User: The target is a bacterial transcriptional regulator of the HxlR family: MATQQKSLCPINLALEVFGDRWSLLIVRDMMFAGKRHFREFLQSEEGISSNILTERLGKLVECGVLGKTDDPTHKQKAIYSLTPMGIDLLPVVTQIGIWGRKHTAATKASGAPAAALEKGGPPLQKKMRASLRKAHLGRADTA

The starting design is a 64-residue minibinder: MSKFEKKLKESLEMMGEKLEDVGKIKVNKPLIDAMIEMLKDEAEQAGDKESAERLEAKLKKLRQ

Here is the predicted structure of the unmutated complex.
Amino acid sequence: MATQQKSLCPINLALEVFGDRWSLLIVRDMMFAGKRHFREFLQSEEGISSNILTERLGKLVECGVLGKTDDPTHKQKAIYSLTPMGIDLLPVVTQIGIWGRKHTAATKASGAPAAALEKGGPPLQKKMRASLRKAHLGRADTA
Amino acid sequence: MSKFEKKLKESLEMMGEKLEDVGKIKVNKPLIDAMIEMLKDEAEQAGDKESAERLEAKLKKLRQ
Repeated sequence: MATQQKSLCPINLALEVFGDRWSLLIVRDMMFAGKRHFREFLQSEEGISSNILTERLGKLVECGVLGKTDDPTHKQKAIYSLTPMGIDLLPVVTQIGIWGRKHTAATKASGAPAAALEKGGPPLQKKMRASLRKAHLGRADTA
Repeated sequence: MSKFEKKLKESLEMMGEKLEDVGKIKVNKPLIDAMIEMLKDEAEQAGDKESAERLEAKLKKLRQ
């Protein structure tokens, strides 16, 4: 069988969306730190440049992970929101954090959210998903 | 402040929140609730009843 130029493995296809250095850090900041604006994402401790951030936010909007809404009174203050596709990354970011806490140099403070997510399990995931849907989709439905 | 409260303070700061503002937190309340509960349990296991009581007070403020 001739090799494909692109693997159809779902893991590979997912990595085409978020397998770069920055995409999941942007999602992390939206889910866990409530960030919604370009200037807030620039403040990450990992130090994303403005050029890279512009490109990554554009990619995440284009692929459907994020939506972008202009501020009619301040056009340069666009608001980014997670879509339903983006909110479905919650378990992915959760498991990355849990793995990173166990296997890398996370401190007790930096690992505390991951430890809480692991201890809280599916009930906590359900509550967090409902909270994200309310904040990003403008819905009050929770379940 | 105890090591449990210092850990909470540092974790909240990484999430863009201040410890003194815990009663006003609107973003990510389920995770912050779970984190305070976990740290309260750790304080209890360490025998630090005063830290556990202060963390319980913070939970009550968050849940209002």

Where do they meet?

Reply: The site is mostly helical. The binder's first helix lies against target Lys108, Ala109 and Ser110, and its loop reaches target Phe32. Its second helix covers a largely nonpolar patch between target Ala112 and Ser131. All structures and outcomes here come from computational prediction, not measurement.

User: Binder Ser11 hydrogen-bonds to the backbone of target Ala109. What does Ser11Asp do?

Reply: It is predicted to destabilize the complex. The binder adopts a different pose, with Asp11 forming a salt bridge to target Lys119. Aspartate probably cannot replace the hydroxyl as a hydrogen-bond donor.

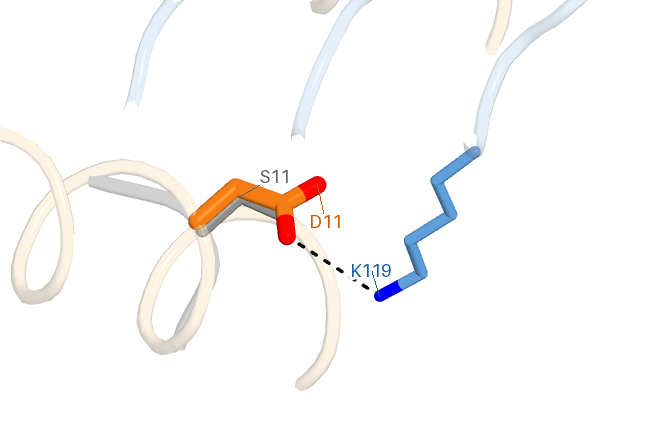
Ser11Asp near target Lys119, with the old binder laid onto the new pose (old side chain gray, new orange, target residues blue). Here and below, any dashes link polar atoms that lie close in one sampled model; a bond that most other predictions lack is treated as absent in the text.

User: Binder Asp41 makes a salt bridge with target Lys119. What about Asp41Trp?

Reply: Strong destabilization is predicted, and no reliable binding arrangement emerges. Losing the charge pair and adding a bulky ring could both contribute.

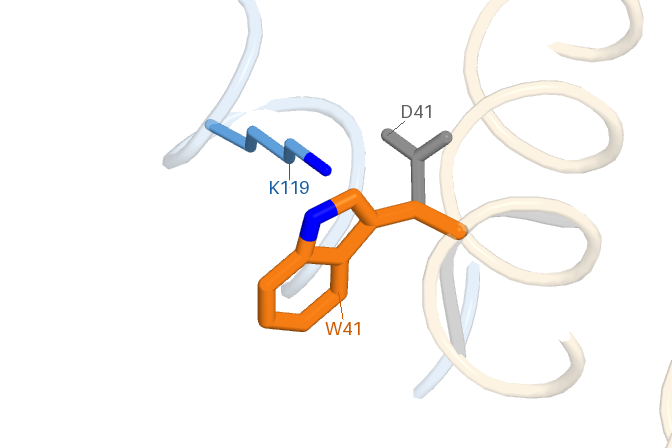
Asp41Trp and target Lys119, with the variant laid onto the parent's pose.

User: And Pro30Phe? That proline, in the second helix, rests against target Lys127, Met128 and Ser131.

Reply: This variant is predicted to destabilize the complex. Phe30 keeps those partners and adds target Leu124, while binder Met15 reaches target Pro113. However, binder Lys7 loses target Ala109, and binder Asn28 stops nestling against target Phe32. The larger ring may shift the binder's seating.

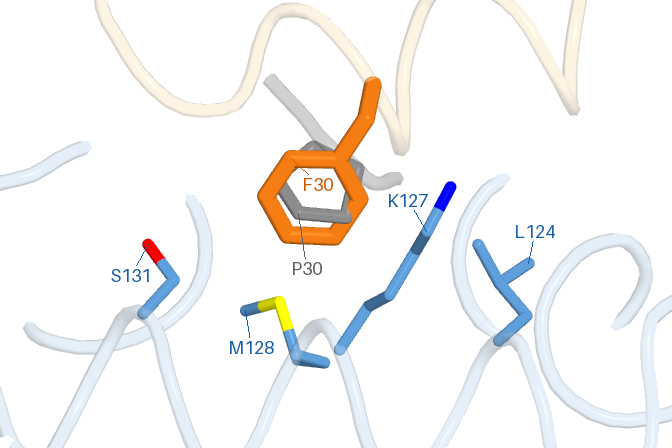
Pro30Phe with target Leu124, Lys127, Met128 and Ser131.

User: Asn28, in the binder's loop, touches target Phe32 and hydrogen-bonds to its backbone. How does Asn28Lys fare?

Reply: The edit is predicted to destabilize the complex greatly, leaving the binder's placement uncertain. A long, charged side chain likely cannot reproduce the short amide's fit against the target backbone.

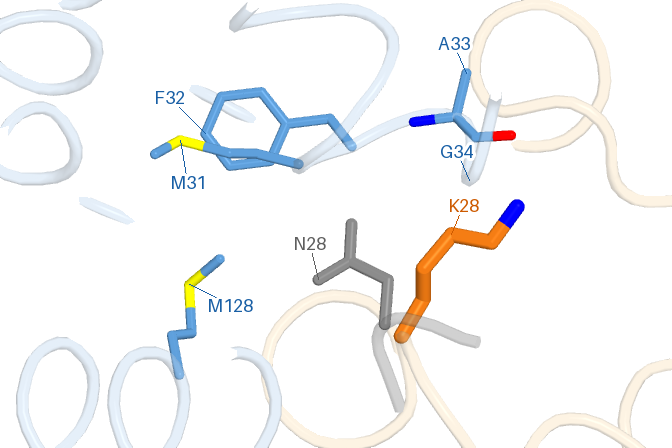
Asn28Lys with target Met31, Phe32, Ala33, Gly34 and Met128.

User: Binder Lys7, in the first helix, lies against target Lys108 and Ala109. What happens with Lys7Glu?

Reply: It is predicted to stabilize the complex and becomes the parent sequence. Glu7 keeps the same partners, though binder Met35 loses target Ala112. Removing a positive charge beside Lys108 plausibly relieves repulsion.

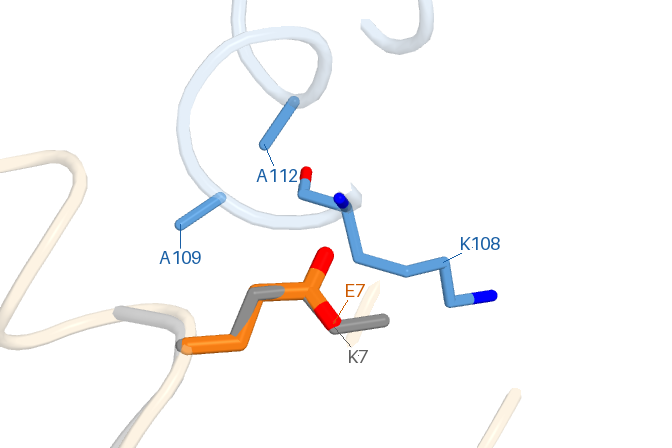
Lys7Glu with target Lys108, Ala109 and Ala112.

User: What about Glu10Asn, where the binder's glutamate contacts target Ala109?

Reply: Compared with the new parent, it is predicted to destabilize the complex. Asn10 only grazes Ala109, and binder Glu7 loses that residue too. The shorter side chain may lack the necessary reach.

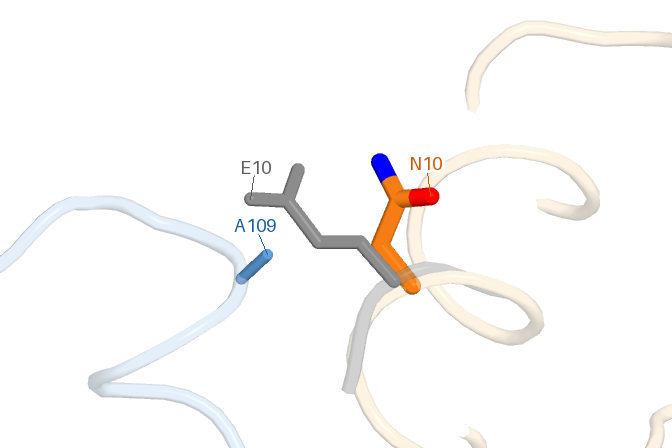
Glu10Asn with target Ala109.

User: Binder Glu42, in the second helix, just brushes target Lys108. What does Glu42His do?

Reply: The prediction is a sharply destabilized complex. The pose changes, and His42 finds no lasting partner on the target. Attraction between glutamate and Lys108 may matter more than their slight contact suggests.

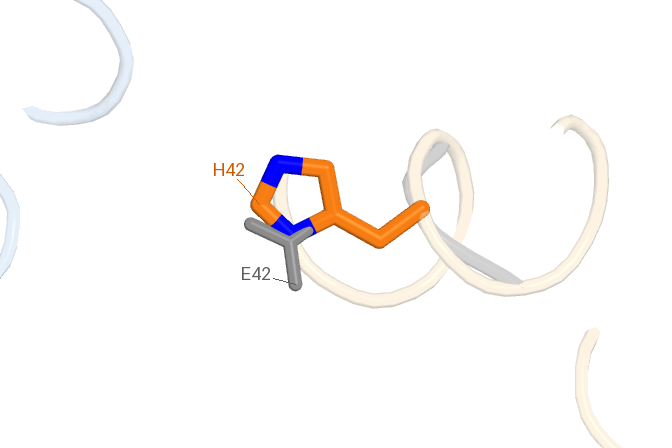
Glu42His, with the old binder laid onto the new pose and no target residue near enough to draw.

User: Binder Met35 sits against target Pro113 and Ala116. How about Met35Phe?

Reply: That is predicted to destabilize the complex substantially. Phe35 touches target Ala112 instead. Binder Glu7 loses target Ala109, binder Met38 loses target Ala112, and binder Asn28 loses a hydrogen bond to the backbone of target Met31. A rigid ring presumably follows this surface less well than flexible methionine.

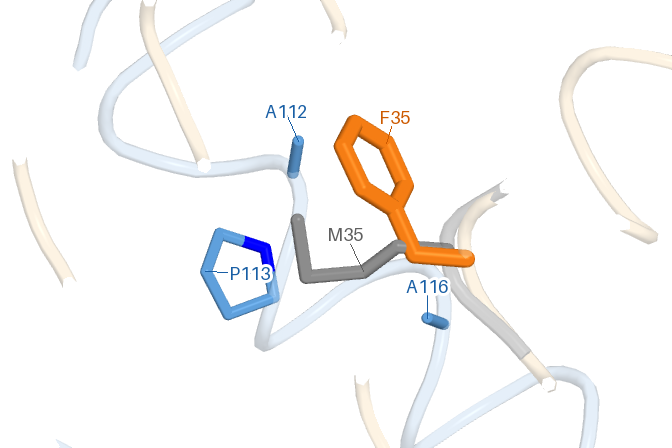
Met35Phe with target Ala112, Pro113 and Ala116.

User: Binder Leu31 tucks among target Phe32, Pro113, Leu117 and Met128. What comes of Leu31Trp?

Reply: A large destabilization is predicted. Trp31 hydrogen-bonds to the Phe32 backbone, and binder Met35 regains target Ala112, but position 31 no longer reaches Leu117. The indole is probably too broad to settle into the pocket.

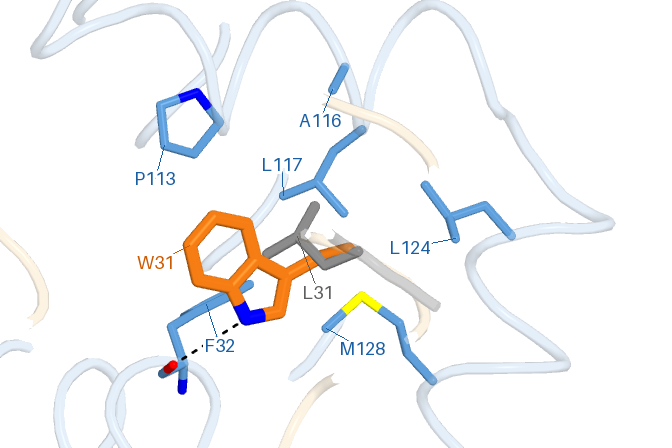
Leu31Trp with target Phe32, Pro113, Ala116, Leu117, Leu124 and Met128.

User: And Leu31Arg, replacing the same pocket-filling leucine?

Reply: It too is predicted to destabilize the complex severely, and no dependable pose results. Burying a charge among nonpolar side chains is likely costly.

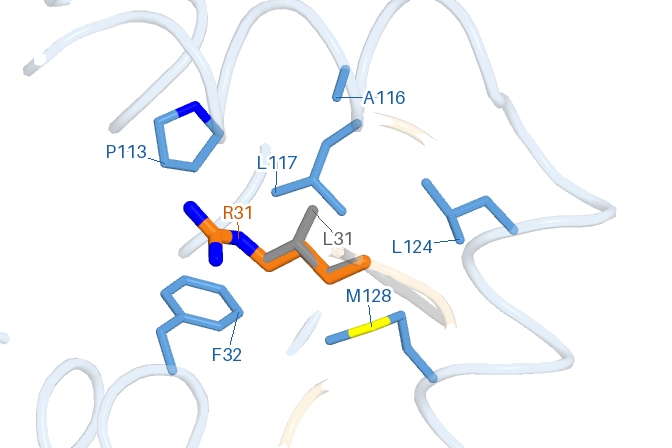
Leu31Arg laid onto the parent's pose, with target Phe32, Pro113, Leu117, Met128 and neighbors.

User: Binder Ala34 touches target Leu124. What does Ala34His do?

Reply: The complex is predicted to be less stable. His34 still touches Leu124. Binder Met35 trades target Ala116 for Ala112, binder Met38 loses target Ala112, and binder Pro30 loses target Ser131. The added bulk seems to nudge the second helix out of place.

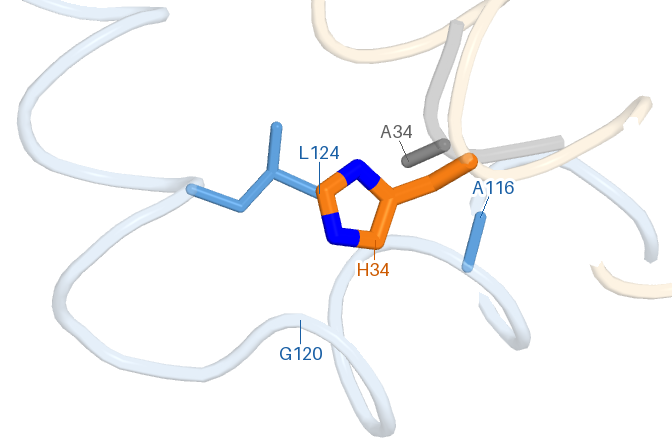
Ala34His with target Ala116, Gly120 and Leu124.

User: What about Glu42Ile, at the glutamate that skims target Lys108?

Reply: This edit is predicted to destabilize the complex markedly. Ile42 makes no persistent contact with the target. Like histidine, it removes the negative charge, which supports an electrostatic role for Glu42.

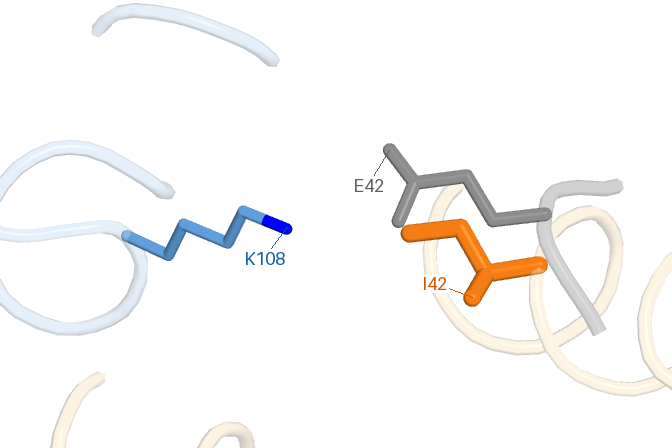
Glu42Ile with target Lys108.

User: Val27, in the binder's loop, lightly touches target Gly34. How does Val27Trp fare?

Reply: Predicted stability is essentially unchanged, and the parent sequence stays. Trp27 lies against target Ala33 and Gly34, but binder Asn28 loses its close fit with target Phe32 and its hydrogen bond to the target Met31 backbone. Gains and losses may cancel.

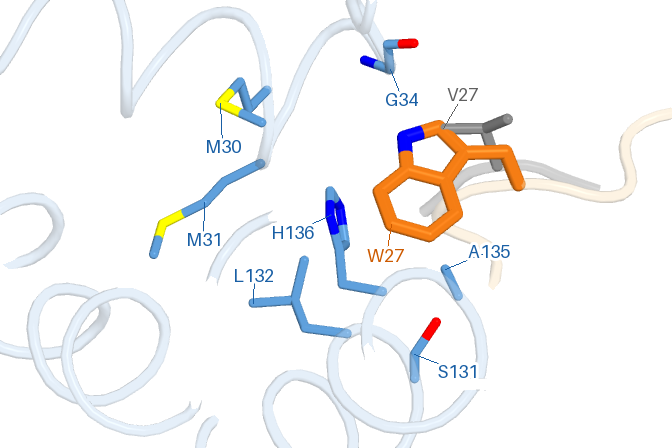
Val27Trp with target Met31, Gly34, Ser131, Leu132 and neighbors.

User: And Leu31Lys, where leucine fills the pocket around target Phe32 and Leu117?

Reply: It is predicted to destabilize the complex heavily, with no trustworthy placement of the binder. Together, the tryptophan, arginine and lysine variants suggest that the pocket needs a nonpolar side chain of moderate size.

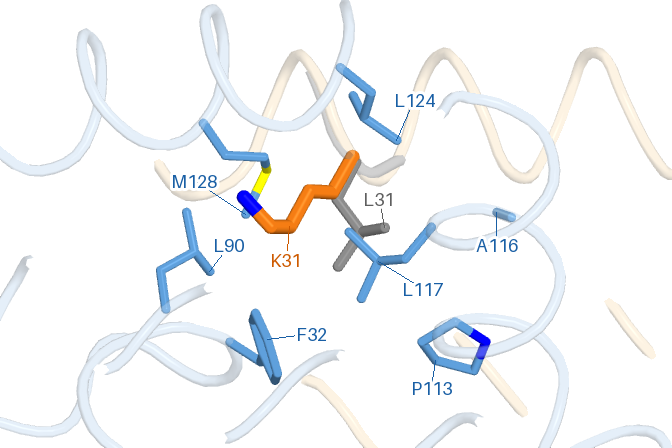
Leu31Lys laid onto the parent's pose, with target Phe32, Pro113, Leu117, Met128 and neighbors.

User: Binder Glu7 rests against target Lys108 and Ala109. What does Glu7Ile do?

Reply: This variant is predicted to stabilize the complex and takes over as the parent sequence. Ile7 contacts Lys108 alone, and binder Met35 recovers target Ala112. A negative charge therefore seems unnecessary here. Isoleucine also avoids the original repulsion and may suit the hydrocarbon portion of Lys108.

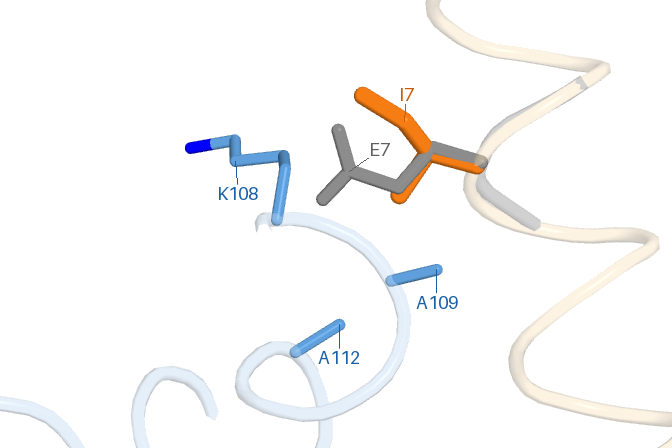
Glu7Ile with target Lys108, Ala109 and Ala112.

User: Binder Met38 spans target Ala112, Ala115, Ala116 and Lys119. What about Met38Gln?

Reply: Destabilization is predicted. Gln38 keeps Ala115 and Lys119 and hydrogen-bonds to the Ala116 backbone, but gives up Ala112. Binder Ser11 gains close contact with target Ala109, while binder Met14 loses it. A polar amide probably covers this alanine-rich surface less well.

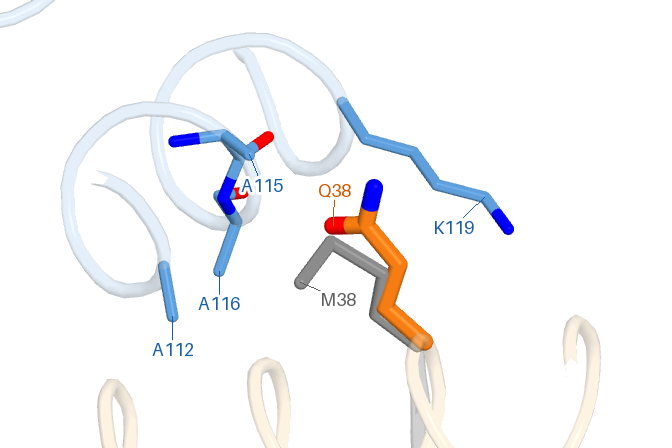
Met38Gln with target Ala112, Ala115, Ala116 and Lys119.

User: Which design is best overall?

Reply: The best differs from the start only by Lys7Ile, reached through Lys7Glu: MSKFEKILKESLEMMGEKLEDVGKIKVNKPLIDAMIEMLKDEAEQAGDKESAERLEAKLKKLRQ

It is predicted to form a much more stable complex than the starting design, and its interface is modelled with confidence. In that structure, binder Met15 touches target Phe32, and binder Glu42 forms a salt bridge with target Lys108.

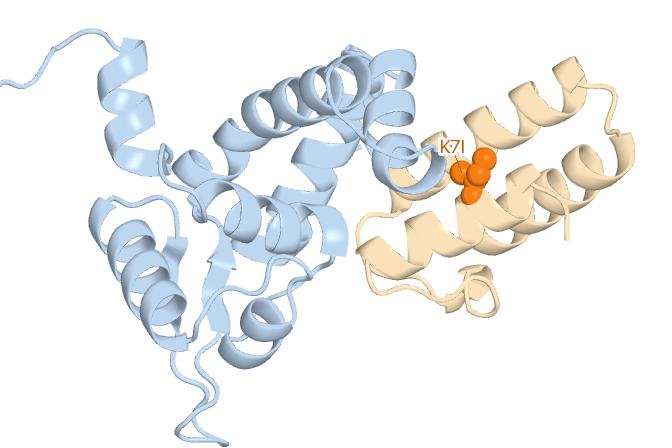
The final complex, with the target pale blue, the binder pale orange and the changed side chain, Ile7, as orange spheres.

User: So what does this target want from a binder?

Reply: The predictions favor a nonpolar center of well-matched size. Binder Leu31 fills the pocket formed by target Phe32, Pro113, Leu117 and Met128. Flexible Met35 and Met38 cover the target's alanine-rich helix, with compact Pro30 and Ala34 alongside.

Around that center, they favor binder Ser11 and Asn28 for hydrogen bonds to the target backbone, and Glu10 for its reach to target Ala109. Acidic Asp41 and Glu42 pair with target Lys119 and Lys108, respectively. At binder position 7, isoleucine is preferred to glutamate, and both to lysine.

They argue against charge at position 31, bulky rings at 30, 31, 34 and 35, a polar amide at 38, and loss of the acids at 41 and 42. Position 27 tolerates tryptophan without a predicted gain, and an added contact is no benefit in itself when it disturbs the existing fit.